# Editing an antibody Fv against a JAB domain protein

The target, a JAB domain-containing protein from Hyphomicrobiales (possibly one domain of it): MWLVLGLRSRGQGRRESGAFLLGKWNGSTGRVKRVVFYDDLDPNAYQHGIITFHGHGLAALWAICRNTGLEVLADCHTHGNQNTGQSVTDQRNPMIPEVGHVALIFPHFAHMAPWTARGVGVHQYLGSFRWCRHDKDGLSDRIRLLLW

The starting antibody Fv: VH: QVQLQQSDAELVKPGASVKISCKASGYTFTDYYMHWAKQKPEQGLEWIGYIDPFDDDTKYNEKFKGKATLTADKSSSTAYMQLNSLTSEDSAVYFCKREGLAHWGQGTTLTVSS VL: DIQMTQSPASLSVSVGETVTITCRASENIYDILAWYQQKQGKSPQLLVYAADKLFDGVPSRFSGSGSGTQYSLKINSLQSEDFGSYYCQHEQDFILTFGGGTRLEIK

Predicted structure:
């Protein structure tokens, strides 16, 4: 619920916003424990209409992970329209460049029902800038994110 | 349809302990956090804490650390809150609330009286 | 820690009047705010979520507004069934914060 609302509010109806989803895996199920919005880690994360981090933003993320014992389960960001596929820029710039990492894309600057993941694009990093897409009904059998 | 059924009202003596239950139905119990809240007569709501039935992770409002203990039983889809060392300040209505916005238990009235 | 300050604490009004209840957050809460109605002896019931979205089945005389740190619930043309208590609520990292509540009484 508050993930969708946070993305919506921080996007201001006119720009992309993003967050890291922190939590724990149990098999292929990821239980989200905390959401860390990009602009809380780096106030300039949206400065040029491109979601990028400086090193201090990633260092702050890793400090949170160490202090909480949580892992990064996924990152997410918004698109301004219904298209929840990755752009070439998205594909070339994995936020967490580890095989198995999940990226979520929310449509319409997160102007969607806040209690569902329906319509969210689900992408998993395979390495070497390759990705696979899992967004049947929002989640695949291989990866579950318990967020609502 | 989601339902949260709480245990009956309790009348207890100071110094005792009580365990309040919240039985969940109509959804997958381990998919959602369970919150607890306190409301004294003519006063506001206070968040006590949550339990995540997925992995039994808990978090407490500092005011209730040492007072409240939250547990969950996956096999019966029931969350529990134990209150220890009861005093008259613990007399209140206690609610369970599922993660999300709309789903509250009916409340359990606790009266601590000598 | 985020603090929620709700005002007024109580209000005595007549049927047909318009009422505004406010909730102020100690920092930006990004519209992550809900309003609850609680009738005496009952559990809270959701009225508004996302600061301004009316929950299903709630009469249109209720409306929410605000952004940043300042939020309001408005009740137009108050009905006899609207008397009771009202609470704002914020959530972050599964930690719930309630406003202090507003008791709405018949004048």
């Amino acid at each position: 619920m508050w993930l969708v609302l946070g993305l919506r509010s921080r996007g201001q109806g006119r720009r992309e916003s993003g967050a890291f989803l922190l939590g724990k895996w149990n098999g292929s199920t990821g239980r989200v424990k905390r959401v860390v919005f990009y602009d809380d880690l780096d106030p300039n994360a949206y400065q040029h209409g491109i979601i990028t981090f400086h090193g201090h933003g990633l260092a702050a993320l890793w400090a949170i992970c160490r202090n909480t014992g949580l892992e990064v389960l996924a990152d997410c960001h918004t698109h301004g329209n219904q298209n929840t596929g990755q752009s070439v820029t998205d594909q070339r710039n994995p936020m967490i460049p580890e095989v198995g990492h999940v990226a979520l894309i929310f449509p319409h600057f997160a102007h969607m029902a806040p209690w569902t993941a329906r319509g969210v694009g689900v992408h998993q990093y395979l390495g070497s800038f390759r990705w696979c897409r899992h967004d049947k009904d929002g989640l695949s059998d291989r990866i579950r994110l318990l967020l609502w | 349809q989601v339902q949260l059924q709480q245990s009956d009202a309790e009348l207890v003596k100071p110094g005792a302990s009580v365990k309040i239950s919240c039985k969940a139905s109509g959804y997958t119990f381990t998919d959602y956090y369970m919150h607890w809240a306190k409301q004294k007569p003519e006063q506001g709501l206070e968040w006590i804490g949550y339990i995540d039935p997925f992995d039994d992770d808990t978090k407490y409002n500092e005011k209730f650390k040492g007072k409240a203990t939250l547990t969950a039983d996956k096999s019966s889809s029931t969350a529990y809150m134990q209150l220890n060392s009861l005093t008259s300040e613990d007399s209140a209505v206690y609610f369970c609330k599922r993660e999300g916005l709309a789903h509250w238990g009916q409340g359990t009235t606790l009266t601590v009286s000598s | 820690d985020i603090q929620m300050t709700q005002s007024p604490a109580s209000l005595s009004v007549s049927v047909g009047e318009t009422v505004t209840i406010t909730c102020r957050a100690s920092e930006n809460i990004y519209d992550i705010l809900a309003w609850y109605q609680q009738k005496q002896g009952k559990s809270p019931q959701l009225l508004v979520y996302a600061a301004d979205k009316l929950f299903d089945g709630v009469p249109s005389r209720f409306s929410g507004s605000g952004s940043g740190t300042q939020y309001s619930l408005k009740i137009n043309s108050l009905q006899s069934e609207d008397f009771g208590s009202y609470y704002c609520q914020h959530e972050q990292d599964f930690i719930l914060t309630f406003g202090g509540g507003t008791r709405l009484e018949i004048k």

Numbering is sequential along each chain. Binder residues are marked VH or VL; all others are the target's. Nothing here has been made or assayed, so structures and binding effects alike are predictions.

The site combines a helical stretch from Trp2 to Arg10, a basic strand from Arg31 to Val35, and loop residues including Met1, Trp115 and Trp148. At the start, VH meets the strand with several carboxylates, while VL covers the helix and reaches Arg34. Each candidate is built from and compared with the reference, the best design so far.

## VH p.Asp55Leu and VL p.Asp93Gly

Q: What happens when CDR-H2 and CDR-L3 each give up an aspartate?

A: The pair is predicted to impair binding severely. VH Asp55 forms a salt bridge with Lys33, and VL Asp93 forms one with Arg34 while touching Trp2. The candidate cannot be placed reliably. Losing charge partners for the basic strand is a plausible cause, though neither edit is isolated.

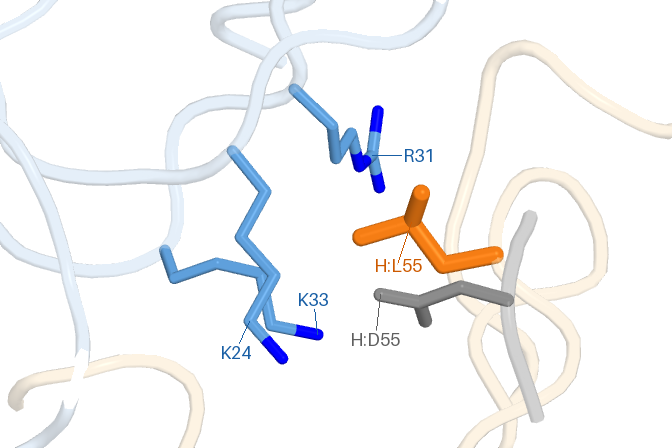
VH p.Asp55Leu is shown with Lys24, Arg31 and Lys33, with the old side chain gray, the new one orange and target residues blue. Each close-up shows one of several predicted models, with close polar atoms joined by dashes; the text follows the consensus of the predictions, so the two can differ.

## VL p.Asp31Leu

Q: How does leucine fare at this CDR-L1 position?

A: It is a poorer predicted binder. VL Asp31 only grazes Leu5 and Ser9, yet with leucine the binding geometry becomes uncertain. Such faint contacts do not explain the loss.

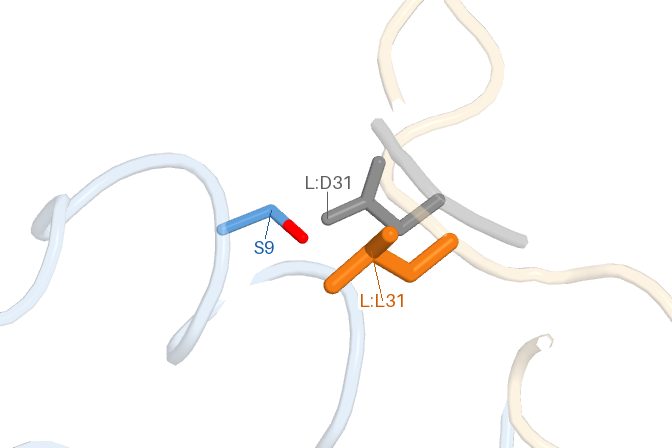
VL p.Asp31Leu is shown with target Ser9.

## VL p.Asp31Tyr

Q: And tyrosine at the same position?

A: It scores far below the reference in the prediction. Again the light touch on Leu5 and Ser9 gives way to an unresolved placement. A small acidic side chain may suit the surroundings of Arg8 and Arg10 better than a large neutral one.

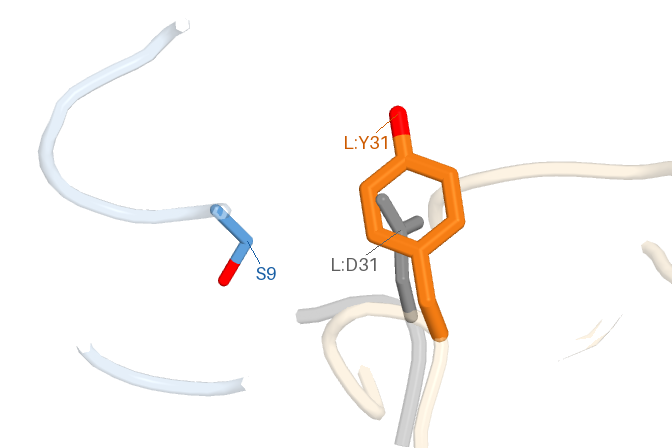
VL p.Asp31Tyr is shown with target Ser9.

## VL p.Asp31Arg and VL p.Ala50Trp

Q: What follows from enlarging side chains in both CDR-L1 and CDR-L2?

A: The candidate comes out far behind in the prediction. VL Asp31 and VL Ala50 both border Leu5, and their replacements leave no dependable model of the complex. Arginine may be repelled by the basic helix, or tryptophan may crowd it.

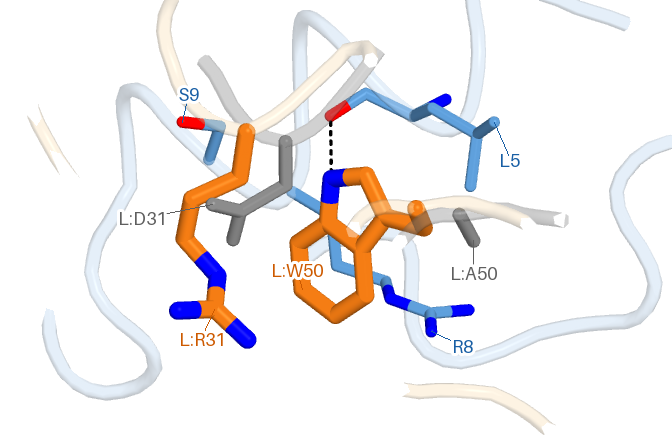
VL p.Ala50Trp and VL p.Asp31Arg are shown with Leu5, Arg8 and Ser9.

## VH p.Glu99Leu

Q: What does exchanging a CDR-H3 acid for leucine do?

A: It is predicted to improve binding and becomes the reference. VH Glu99 pairs with Arg31, whereas leucine rests against Trp148. VH Tyr33 gains side-chain contact and a backbone hydrogen bond with Trp148, and VH Leu101 reaches Trp115, although VL Tyr30 loses Ser9. Covering the tryptophan probably outweighs the salt bridge, especially as VH Asp52 still pairs with Arg31.

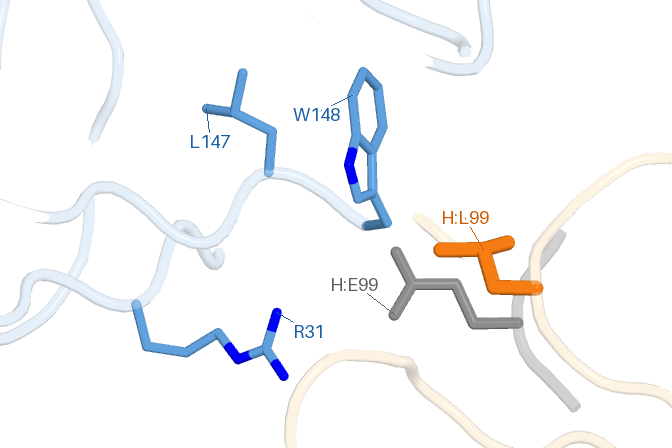
VH p.Glu99Leu is shown with Arg31, Leu147 and Trp148.

## VL p.Glu91Tyr

Q: How does an aromatic ring compare with this CDR-L3 glutamate?

A: The edit is predicted to be harmful. VL Glu91 only brushes Met1 and Trp2, and tyrosine makes fuller contact with Trp2. However, VH Tyr33 loses its hold on Trp148, and VH Asp52 no longer lies snugly against Arg31. The local gain seems to disturb the VH side.

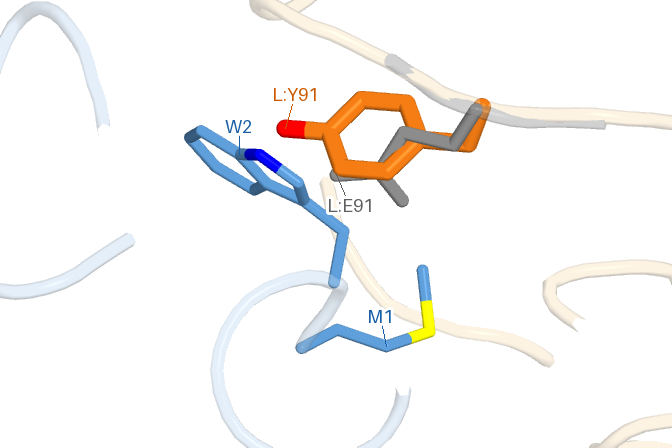
VL p.Glu91Tyr is shown with Met1 and Trp2.

## VH p.Tyr33Phe and VH p.Asp52Leu

Q: What if these CDR-H1 and CDR-H2 side chains become nonpolar?

A: Predicted binding is greatly impaired. VH Tyr33 touches Arg31 and hydrogen-bonds to the backbones of Val32 and Trp148, while VH Asp52 bridges Arg31 and Lys33. The candidate has no trustworthy placement. Losing the hydroxyl, the carboxylate or both could be responsible.

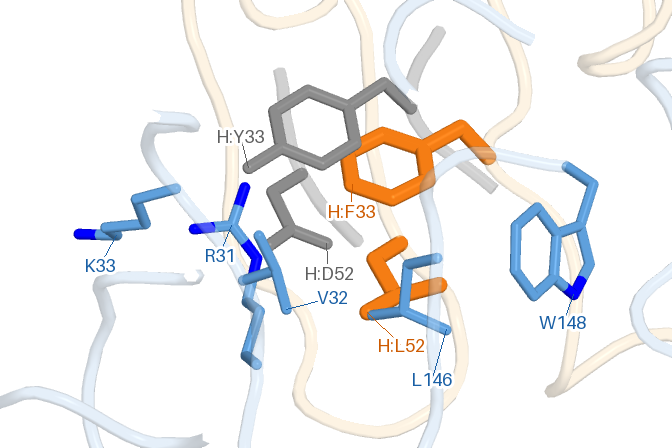
VH p.Tyr33Phe and VH p.Asp52Leu are shown with Arg31, Val32, Lys33, Leu146 and Trp148.

## VH p.Leu101Tyr and VL p.Asp93Asn

Q: How do a tyrosine in CDR-H3 and an amide in CDR-L3 fare together?

A: They come out ahead in the prediction, and both are carried forward. VH Tyr101 keeps leucine's contact with Met1 but not Trp115. In the outgoing reference, VL Asp93 touches Arg34 and hydrogen-bonds to the Val35 backbone; asparagine does both and adds Trp2. A charge appears unnecessary there, but the credit cannot be divided between the edits.

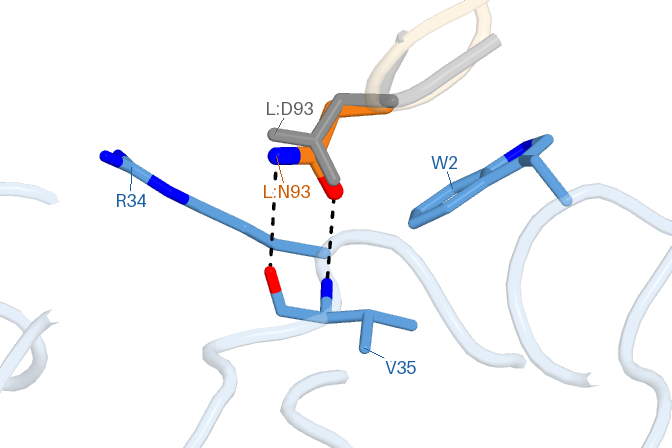
VL p.Asp93Asn is shown with Trp2, Arg34 and Val35.

## VH p.Tyr101Leu and VL p.Glu91Met

Q: What comes of restoring the CDR-H3 leucine while placing methionine in CDR-L3?

A: The result is a poorer predicted binder. VH position 101 still touches Met1. VL Glu91 hydrogen-bonds to Trp2 in this reference, while methionine merely leans on it. VH Tyr33 loses contact with Arg31 and its Trp148 hydrogen bond, and a backbone bond to Arg31 shifts from VH Asp31 to VH Thr30. Either edit could contribute.

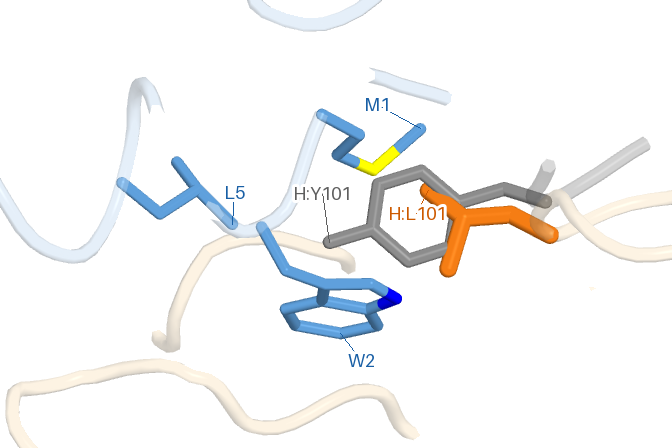
VH p.Tyr101Leu is shown with Met1, Trp2 and Leu5.

## VL p.Asn93Tyr

Q: What does tyrosine do in place of the CDR-L3 asparagine?

A: It is predicted to be very harmful. Tyrosine keeps Trp2 and the Val35 hydrogen bond but loses Arg34. VH Tyr32 leaves Trp148, and VH Tyr33 loses its bonds to Val32 and Trp148. New links from VH Thr30 to Arg31 and VH Asp55 to Lys24 do not compensate. The ring may push the Fv out of register.

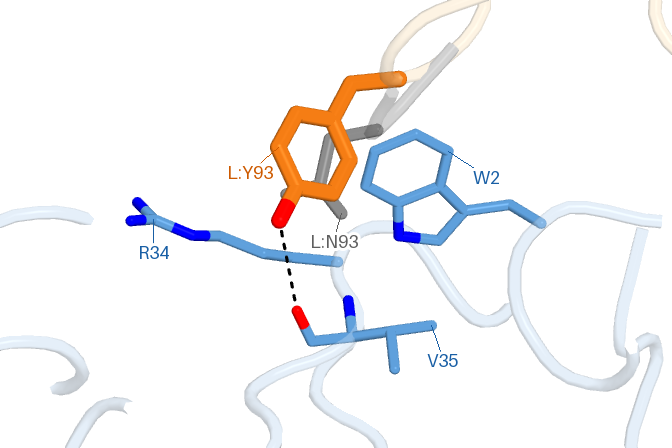
VL p.Asn93Tyr is shown with Trp2, Arg34 and Val35.

## VH p.Tyr101Leu and VL p.Asp31Val

Q: How does the CDR-H3 leucine fare alongside valine in CDR-L1?

A: This candidate scores below the reference in the prediction. VH position 101 trades Met1 for Trp115. VL Val31 skims Leu5 and Ser9, where aspartate skims only Ser9, and VL Lys53 is no longer close to the like-charged Arg8. These shifts do not explain the decline, and neither edit can be singled out.

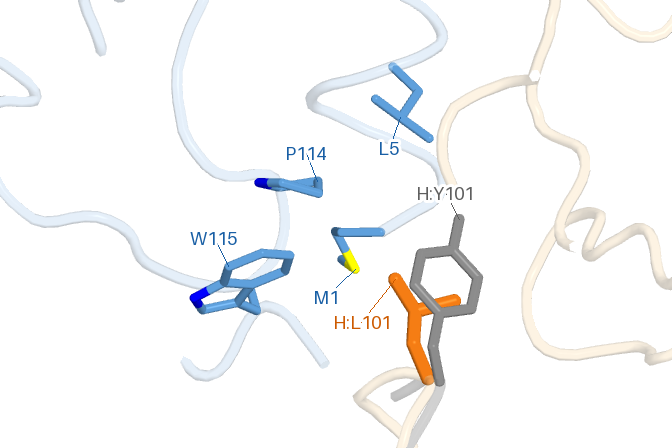
VH p.Tyr101Leu is shown with Met1, Leu5, Pro114 and Trp115.

## VH p.Leu99Phe

Q: What does a larger hydrophobic side chain do at this CDR-H3 position?

A: It is predicted to be harmless, with no clear gain, so leucine stays. Phenylalanine keeps Trp148 and adds Met1 and Trp2, while VL Phe94 loses Val32. Nonpolar cover for Trp148 seems to matter more than extra reach.

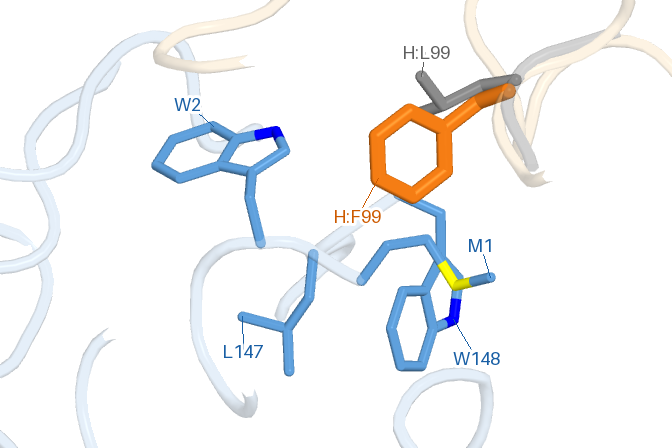
VH p.Leu99Phe is shown with Met1, Trp2, Leu147 and Trp148.

## VL p.Asn93Trp

Q: How does tryptophan compare with the CDR-L3 asparagine?

A: It is a much poorer predicted binder. Asparagine fits against Trp2 and Arg34 and bonds to Val35, whereas the tryptophan complex cannot be modelled with confidence. Together with the tyrosine result, this suggests little room for bulk.

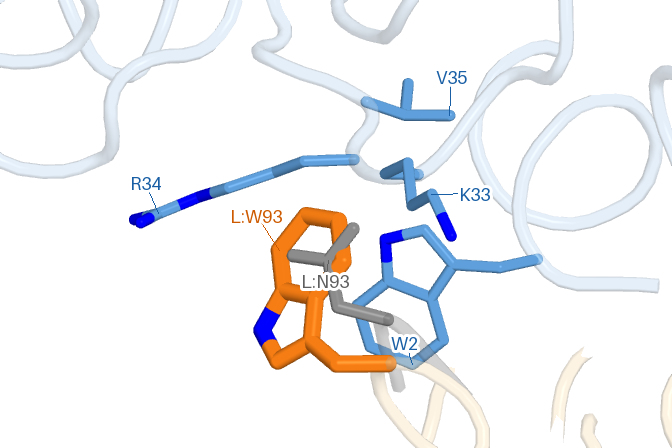
VL p.Asn93Trp is shown with Trp2, Lys33, Arg34 and Val35.

## VL p.Ala50Glu

Q: What is the effect of a glutamate in CDR-L2, facing the helix?

A: It is predicted to impair binding sharply. Glutamate keeps alanine's contact with Leu5 and adds a salt bridge to Arg8, but VH Tyr33 loses its backbone bond to Trp148. A longer, charged side chain beside Leu5 may cost more than the ion pair returns.

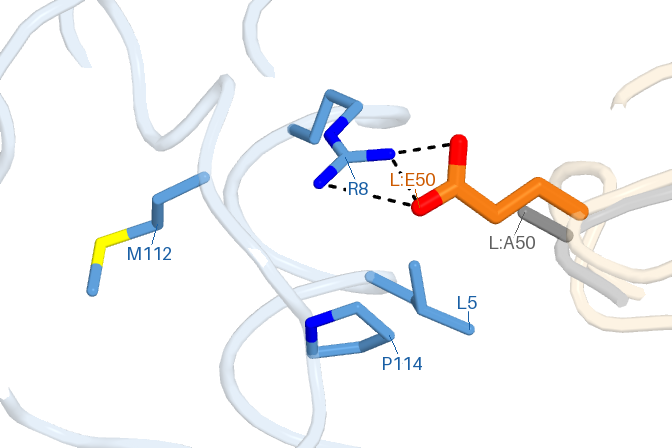
VL p.Ala50Glu is shown with Leu5, Arg8, Met112 and Pro114.

## VH p.Phe54Tyr and VH p.Tyr101Lys

Q: What happens with a hydroxyl added in CDR-H2 and lysine in CDR-H3?

A: The pair is predicted to be helpful and becomes the reference. VH Tyr54 keeps phenylalanine's contacts with Asn26, Thr29, Arg31 and Leu146 and adds a hydrogen bond to Asn26. VH Lys101 lies against Trp115 instead of Met1, and VL Phe55 joins it there. The new bond and the fuller cover of Trp115 are both plausible contributors.

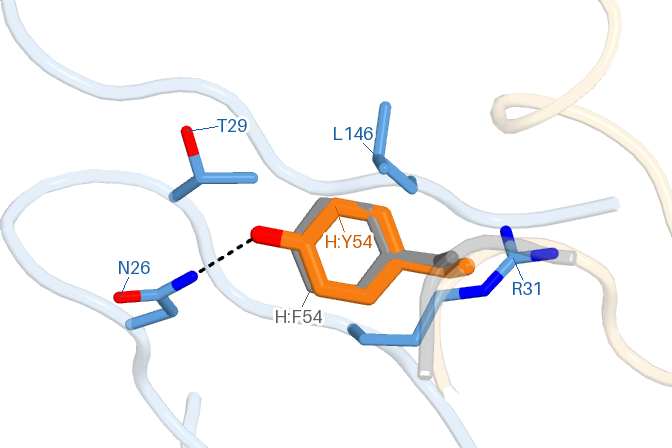
VH p.Phe54Tyr is shown with Asn26, Thr29, Arg31 and Leu146.

## The resulting design

The best design overall carries VH p.Phe54Tyr, VH p.Glu99Leu, VH p.Leu101Lys and VL p.Asp93Asn. It is a far better predicted binder than the start, with a confidently modelled interface.

Its sequence: VH: QVQLQQSDAELVKPGASVKISCKASGYTFTDYYMHWAKQKPEQGLEWIGYIDPYDDDTKYNEKFKGKATLTADKSSSTAYMQLNSLTSEDSAVYFCKRLGKAHWGQGTTLTVSS VL: DIQMTQSPASLSVSVGETVTITCRASENIYDILAWYQQKQGKSPQLLVYAADKLFDGVPSRFSGSGSGTQYSLKINSLQSEDFGSYYCQHEQNFILTFGGGTRLEIK

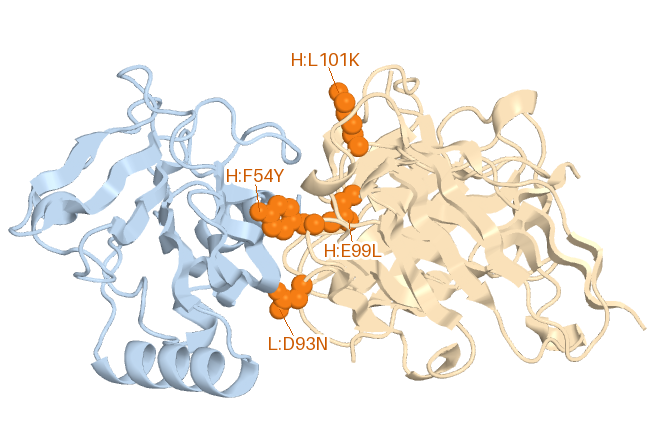
The final complex is shown with the target pale blue, the binder pale orange and side chains that differ from the start as orange spheres.

## What this target wants

Along the basic strand, the predictions favor polar partners: VH Asp52, Asp55 and Asp57 for Lys33, with VH Asp52 also serving Arg31. VH Tyr33 links Val32 and Trp148, and several poorer predicted binders lose its bond to Trp148.

That tryptophan is best met by a nonpolar residue at VH 99, either leucine or phenylalanine. Tyrosine at VH 54 and lysine at VH 101 are favored as a pair, meeting Asn26 and Trp115 respectively.

On VL, the predictions favor a compact polar residue at 93 beside Arg34 and Val35, alanine at 50 against Leu5, and the original acids at 31 and 91. They argue against large rings at VL 31, 91 and 93, and against adding a local contact, even a salt bridge, at the expense of the grip on Trp148.